Scientist: What surface does this minibinder cover on its target, the transcriptional repressor DicA?

The target sequence is: MDAIDRLFALVDEKYREQKDFAAEIGVSPSKVSQWKKRTSMSYTKYLPQIAAALGTTAEYILTGKEEKSPAPEGAGLTQEFARIFDQLSPQAQNEIIAEMLKRRRQEP

The starting binder, 92 residues long, is: SDEEERERRKEELKKRLKNTISGMKEFLEEAGLSEEDAESLRIIIAALEEVLKGLNEDDDIDLDEVEAVLQILIKMYNRFLYPFFRDFFKNN

This is the structural model for those sequences.
Amino acid sequence: MDAIDRLFALVDEKYREQKDFAAEIGVSPSKVSQWKKRTSMSYTKYLPQIAAALGTTAEYILTGKEEKSPAPEGAGLTQEFARIFDQLSPQAQNEIIAEMLKRRRQEP
Amino acid sequence: SDEEERERRKEELKKRLKNTISGMKEFLEEAGLSEEDAESLRIIIAALEEVLKGLNEDDDIDLDEVEAVLQILIKMYNRFLYPFFRDFFKNN
Repeated sequence: MDAIDRLFALVDEKYREQKDFAAEIGVSPSKVSQWKKRTSMSYTKYLPQIAAALGTTAEYILTGKEEKSPAPEGAGLTQEFARIFDQLSPQAQNEIIAEMLKRRRQEP
Repeated sequence: SDEEERERRKEELKKRLKNTISGMKEFLEEAGLSEEDAESLRIIIAALEEVLKGLNEDDDIDLDEVEAVLQILIKMYNRFLYPFFRDFFKNN
């Protein structure tokens, strides 16, 4: 069961017709039909509106998993690192992760 | 000026998306995730690639909506990263 199956299971549960769903999220019925046929994956940019309309989360739609709690419990150092890490540029984040992965591999 | 700022913001979002996707792909390859977690991360990466495609192809795309989706997908990714950080610091 993939994201499209989950999406349209919820749509079919809540709406009599797909065009009613399309109207609620502000897209053409043609676009919704393309999502169902898997000829377009453009639903991803409407995920906030889709999740709101269906009373669910983007995470459930995409993965089938319930949205989890905030960051897991850990040492205060780990939480402080994560907070600082999140403020870095994507390039700096990638460099840090790559270095961490390299060092972990060197520890059999 | 507003159009110049929109183009600057759009290019910055493209850079963020490209770098984020690249980092996620390296993490997917190297982190040793369970098959369940690897599949979830592949789905997140695919969603980001569709958002980037929208930025490249849709001149009328709403940049606030792109930012919102990007934040959601990064939040999902953090659920793999934060345990990795915790385990890294526990073992180092």

Colleague: It covers a mostly helical surface. One part runs from target M41 to E67, and the other includes the nonpolar F81, F85, I97, M100 and L101, bordered by D86, R104 and R105. All structures and binding outcomes here are computed, not measured. Each mutant is compared with its parent, the best design so far.

Scientist: Binder F85, in helix 3, rests against target F81, A82, F85 and M100. Does F85L outperform the parent?

Colleague: No, it is predicted to bind far worse. The mutant has no reliable placement on the target, so its contacts are unknown. Leucine probably cannot fill the space the ring occupies.

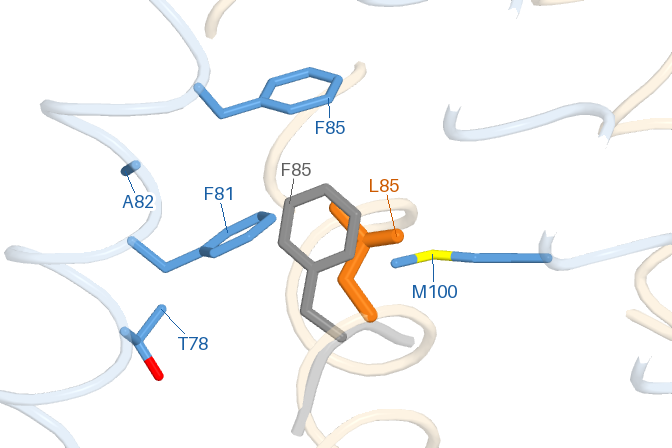
F85L is shown with the old side chain gray, the new one orange, and target residues including F81, F85 and M100 blue. The close-ups each come from a single predicted structure, whose polar contacts are dashed; some don't hold up in repeat predictions, and the text doesn't count them.

Scientist: Binder E30, in helix 1, touches target L101, forms a salt bridge with R105 and hydrogen-bonds to R104 through its backbone. What's the outcome of E30I?

Colleague: A reduction in predicted binding. Isoleucine lies against L101 and R105, but the salt bridge and hydrogen bond disappear. This edge of the site seems to prefer a polar partner.

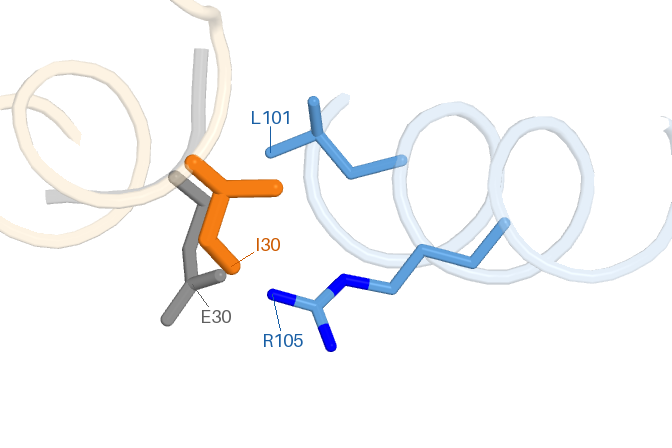
E30I is shown with target L101 and R105.

Scientist: Binder E50, in helix 2, meets target M41 and T44, while binder loop residue D58 pairs with target K45. Would E50M+D58E be worth keeping?

Colleague: No, modelled binding declines. E58 keeps the salt bridge, while M50 touches M41 but loses T44. That loss may matter, though neither mutation is tested alone.

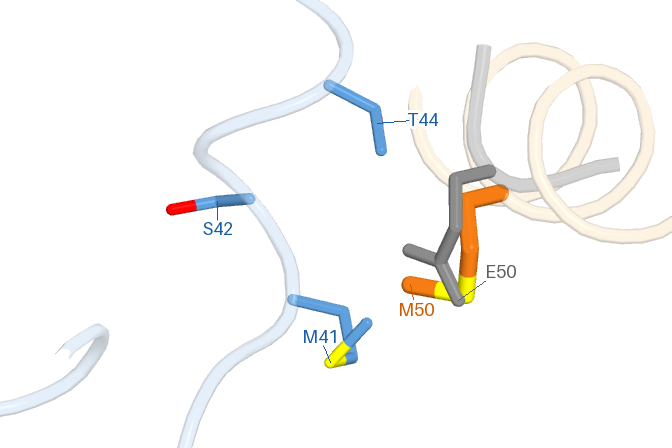
E50M appears beside target M41, S42 and T44.

Scientist: In helix 3, binder L81 contacts target F85 and I97, and binder F89 contacts target T78 and F81. Which way does binding move with L81F+F89V?

Colleague: Downward, in the prediction, with no dependable docking arrangement. Crowding at 81 or a gap at 89 could each spoil the nonpolar fit.

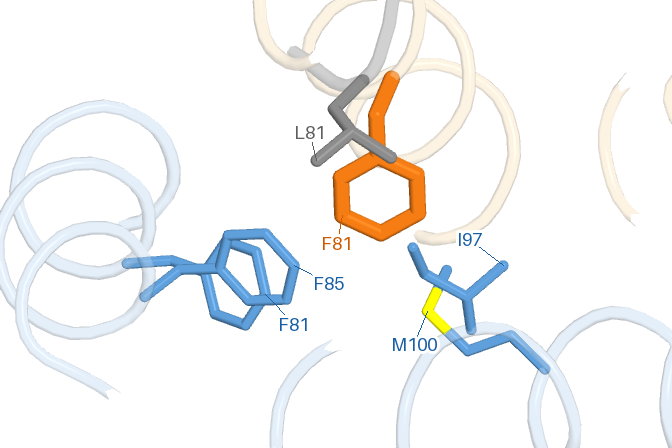
L81F appears among target F81, F85, I97 and M100.

Scientist: Back to binder F85 and its nonpolar neighbors. Does F85R beat the parent?

Colleague: No, predicted binding is far weaker, and the binder's position is uncertain. Burying a charge is probably costly, but since leucine also fails, the ring's size and shape seem important too.

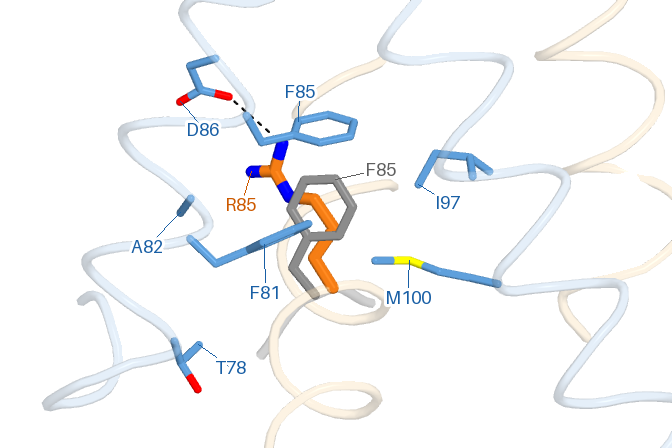
F85R is shown with target residues including F81, F85, D86 and M100.

Scientist: In helix 3, binder V69 touches target K45 and P48, and binder R79 forms salt bridges with target E59 and E67. What comes of V69E+R79E?

Colleague: A large predicted reduction, with no trustworthy structure to inspect. E79 may repel the target's glutamates, and E69 may sit poorly against proline, but their effects can't be separated.

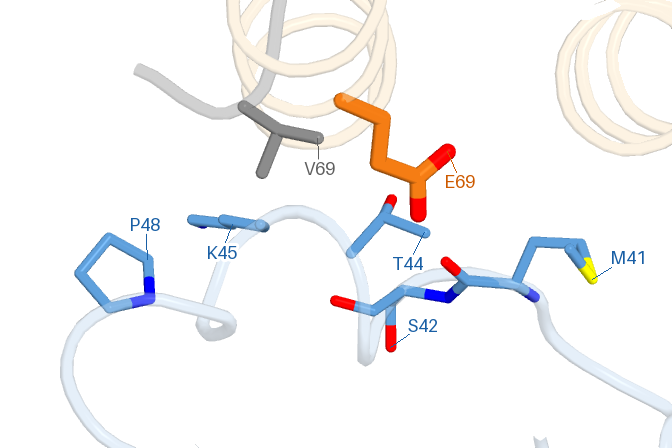
V69E is shown near target T44, K45 and P48.

Scientist: Binder F27, in helix 1, only grazes target I97 and L101. Is F27I worth adopting?

Colleague: No, computed binding falls. Isoleucine settles against I97, while binder L81 loses its contact with that residue. The ring may help by positioning its neighbors.

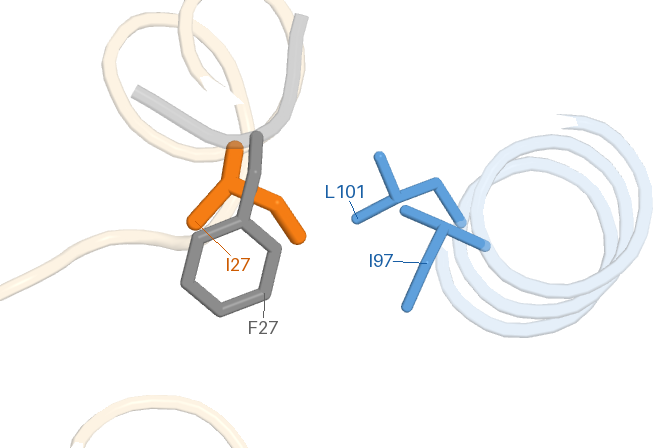
F27I appears with target I97 and L101.

Scientist: Binder F88, in helix 3, leans on target M100 and R103. Where does F88L take binding?

Colleague: Sharply downward, as modelled, and no clear bound arrangement emerges. As at binder position 85, leucine seems unable to replace a broad aromatic face.

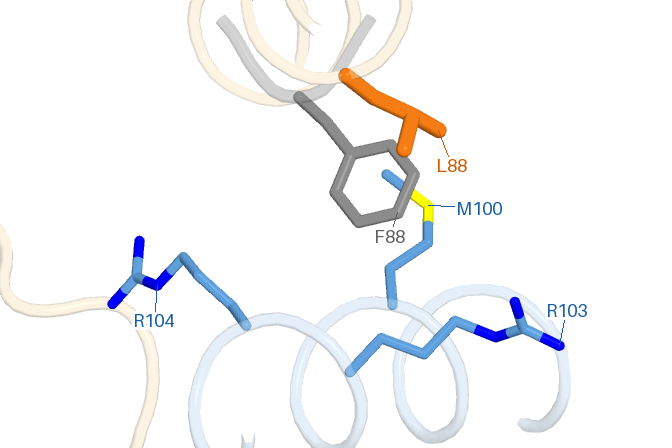
F88L appears with target M100, R103 and R104.

Scientist: Binder S40, in helix 2, hydrogen-bonds to target K65. Does S40H outperform the parent?

Colleague: No, they are predicted to perform alike. Histidine trades the hydrogen bond for packing against target T63 and K65, apparently an even exchange. The starting design remains the parent.

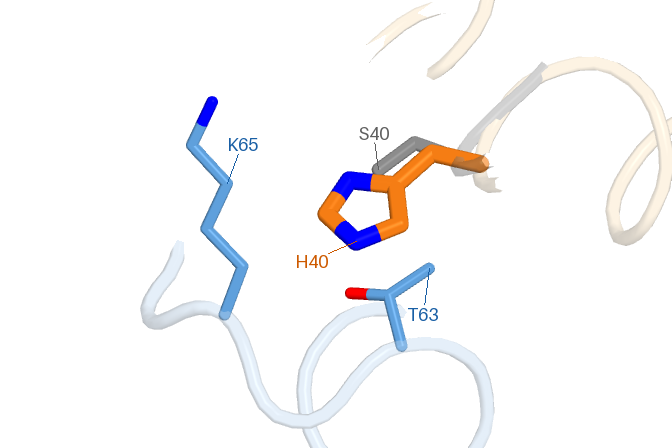
S40H is shown with target T63 and K65.

Scientist: Binder E26, in helix 1, brushes target A98 and L101, and binder N78, in helix 3, scarcely reaches target D86. What's the outcome of E26L+N78K?

Colleague: A predicted improvement, so both carry forward. L26 nestles against A98 and L101, and K78 forms a salt bridge with D86. Leucine suits a nonpolar patch and lysine an acidic one, so either or both could be responsible.

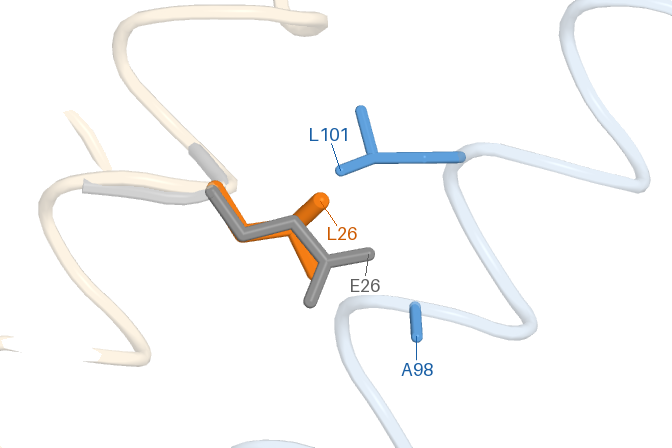
E26L is shown with target A98 and L101.

Scientist: Binder L73, in helix 3, makes only glancing contact with target L62. Would L73Y be worth keeping?

Colleague: Yes, modelled binding improves, and this becomes the parent. Tyrosine contacts target L47 and hydrogen-bonds to the backbone of T44, while binder A47 and V51 also meet T44. Its reach and hydroxyl probably outweigh the loss of binder S40's hydrogen bond and D58's salt bridge.

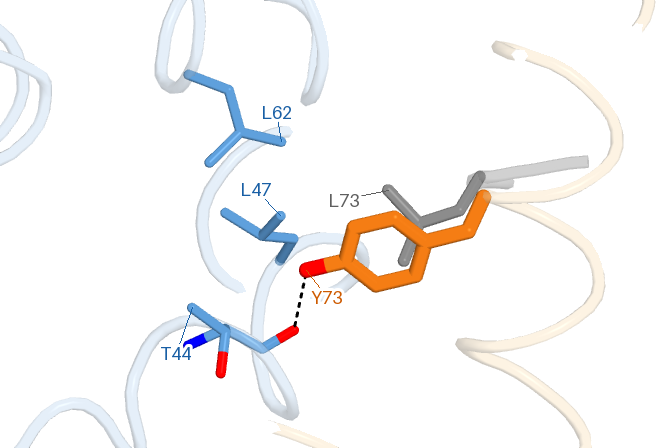
L73Y appears with target T44, L47 and L62.

Scientist: Binder Y73 holds those contacts, and binder E30 touches target L101 and pairs with R105. Which way does binding move with E30Y+Y73L?

Colleague: Downward, by prediction. Y30 lies against L101 and R105 and gains a backbone hydrogen bond to target R104, but has no salt bridge. L73 again just skims target L62. Undoing the favorable tyrosine probably contributes, leaving E30Y's share unclear.

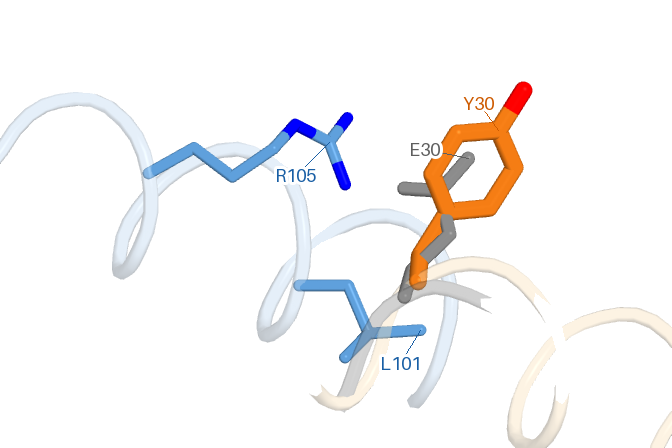
E30Y appears with target L101 and R105.

Scientist: In helix 3, binder E65 now forms a salt bridge with target K45, and binder V69 touches target K45 and P48. Does E65I+V69A outperform the parent?

Colleague: Yes, it is predicted to bind better and becomes the parent. I65 rests on target K45 and Y46, while A69 keeps only K45. Nonpolar contact with the lysine's carbon chain and the tyrosine ring may be worth more than the salt bridge, though neither mutation is isolated.

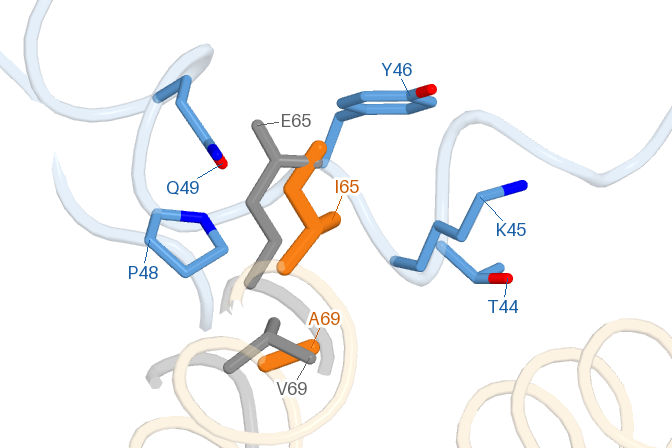
E65I+V69A is shown with target residues including K45, Y46 and P48.

Scientist: The backbone of binder loop residue A31 hydrogen-bonds to target R104. Binder Y73 bonds to target T44 and touches L47 and L62. What results from A31K+Y73I?

Colleague: A large drop in predicted binding. Neither new residue keeps a consistent hold on the target. Isoleucine lacks tyrosine's reach and hydroxyl, and lysine may be unwelcome near R104, so both could contribute.

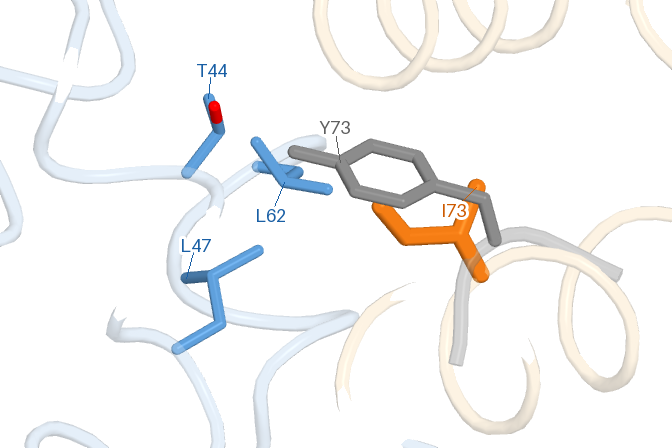
Y73I is shown with target T44, L47 and L62.

Scientist: Binder F27 still grazes target I97 and L101. Binder Y82, in helix 3, lies along target P70, A71, P72 and A82 and hydrogen-bonds to D86. Is F27Y+Y82W worth keeping?

Colleague: Not especially; computed binding barely changes, so the parent stays. Y27 remains peripheral. W82 gains target T78 and Q79 but gives up P70 and the D86 bond, and binder L26 and E30 lose contact with target L101. Gains and losses may cancel.

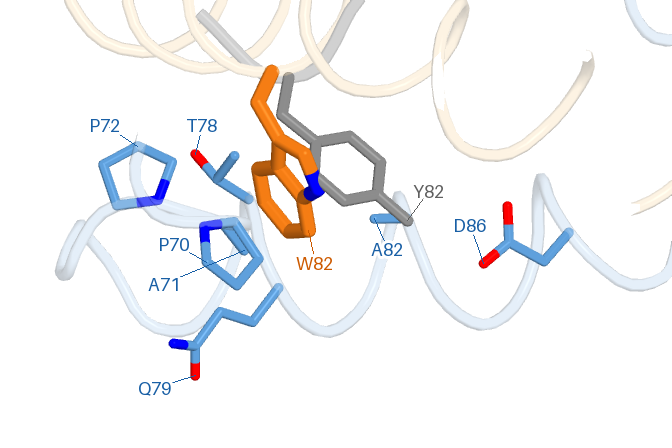
Y82W appears among target residues including P72, T78, Q79 and D86.

Scientist: Binder E30 has its original contacts with target L101, R104 and R105. Where does binding go with E30Q?

Colleague: Nowhere; the prediction stays about flat, and E30 is retained. Glutamine keeps L101 and hydrogen-bonds to R105. Given the decline with isoleucine, a polar link to R105 seems to matter more than the charge itself.

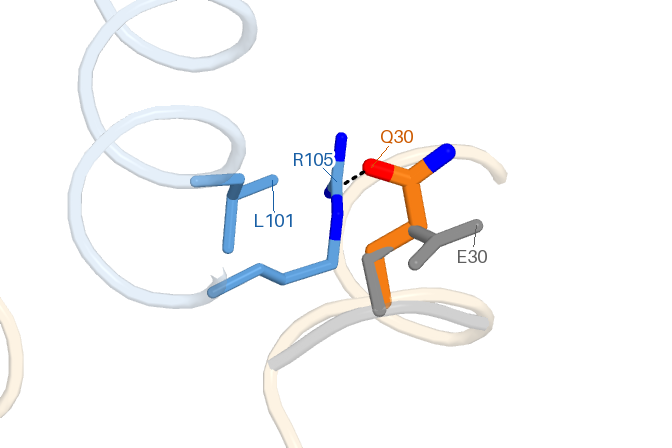
E30Q appears with target L101 and R105.

Scientist: Binder R79 now lies against target E59 and forms a salt bridge with it. Does R79Q beat the parent?

Colleague: No, expected binding is similar, so R79 stays. Glutamine hydrogen-bonds to target E59 and the backbone of K68 and touches E67, which plausibly makes up for the salt bridge.

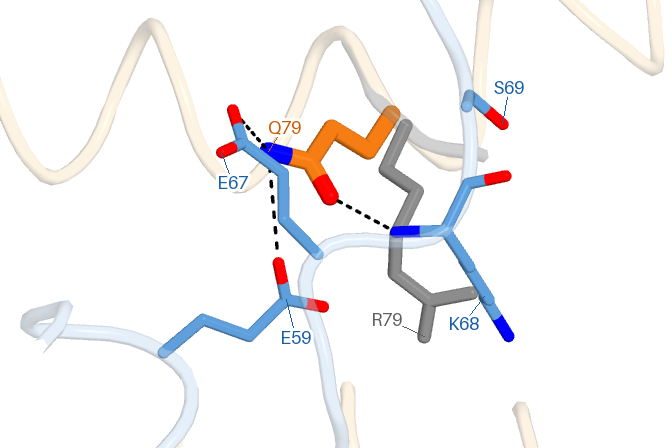
R79Q is shown with target E59, E67, K68 and S69.

Scientist: Which design comes out best overall?

Colleague: The one carrying E26L+E65I+V69A+L73Y+N78K, which is predicted to bind far better than the start and has a confidently modelled interface.

Its sequence is: SDEEERERRKEELKKRLKNTISGMKLFLEEAGLSEEDAESLRIIIAALEEVLKGLNEDDDIDLDIVEAALQIYIKMYKRFLYPFFRDFFKNN

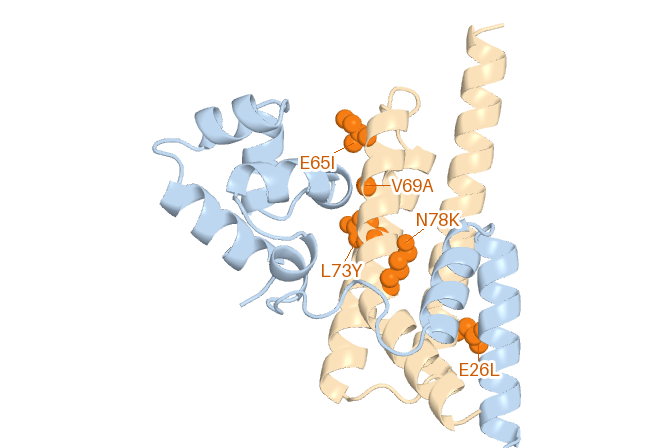
The final complex is shown with the target pale blue, the binder pale orange, and side chains that differ from the start as orange spheres.

Scientist: So what does this target want from a binder?

Colleague: The predictions favor an interface carried mainly by binder helix 3. They favor phenylalanines at 85 and 88 against the patch around target M100, and tyrosine at 73 reaching the backbone of target T44. Binder L81 and F89 are best left in place, on the evidence of a joint change. Also favored, though only as pairs, are nonpolar L26 with positive K78, and nonpolar I65 with small A69.

At the edges, the predictions favor polar partners: glutamate or glutamine at binder 30 for target R105, and arginine or glutamine at binder 79 for target E59. They argue against replacing the binder's rings at 27, 73, 85 or 88 with aliphatic side chains, putting arginine at 85 or isoleucine at 30, and making 69 and 79 acidic together.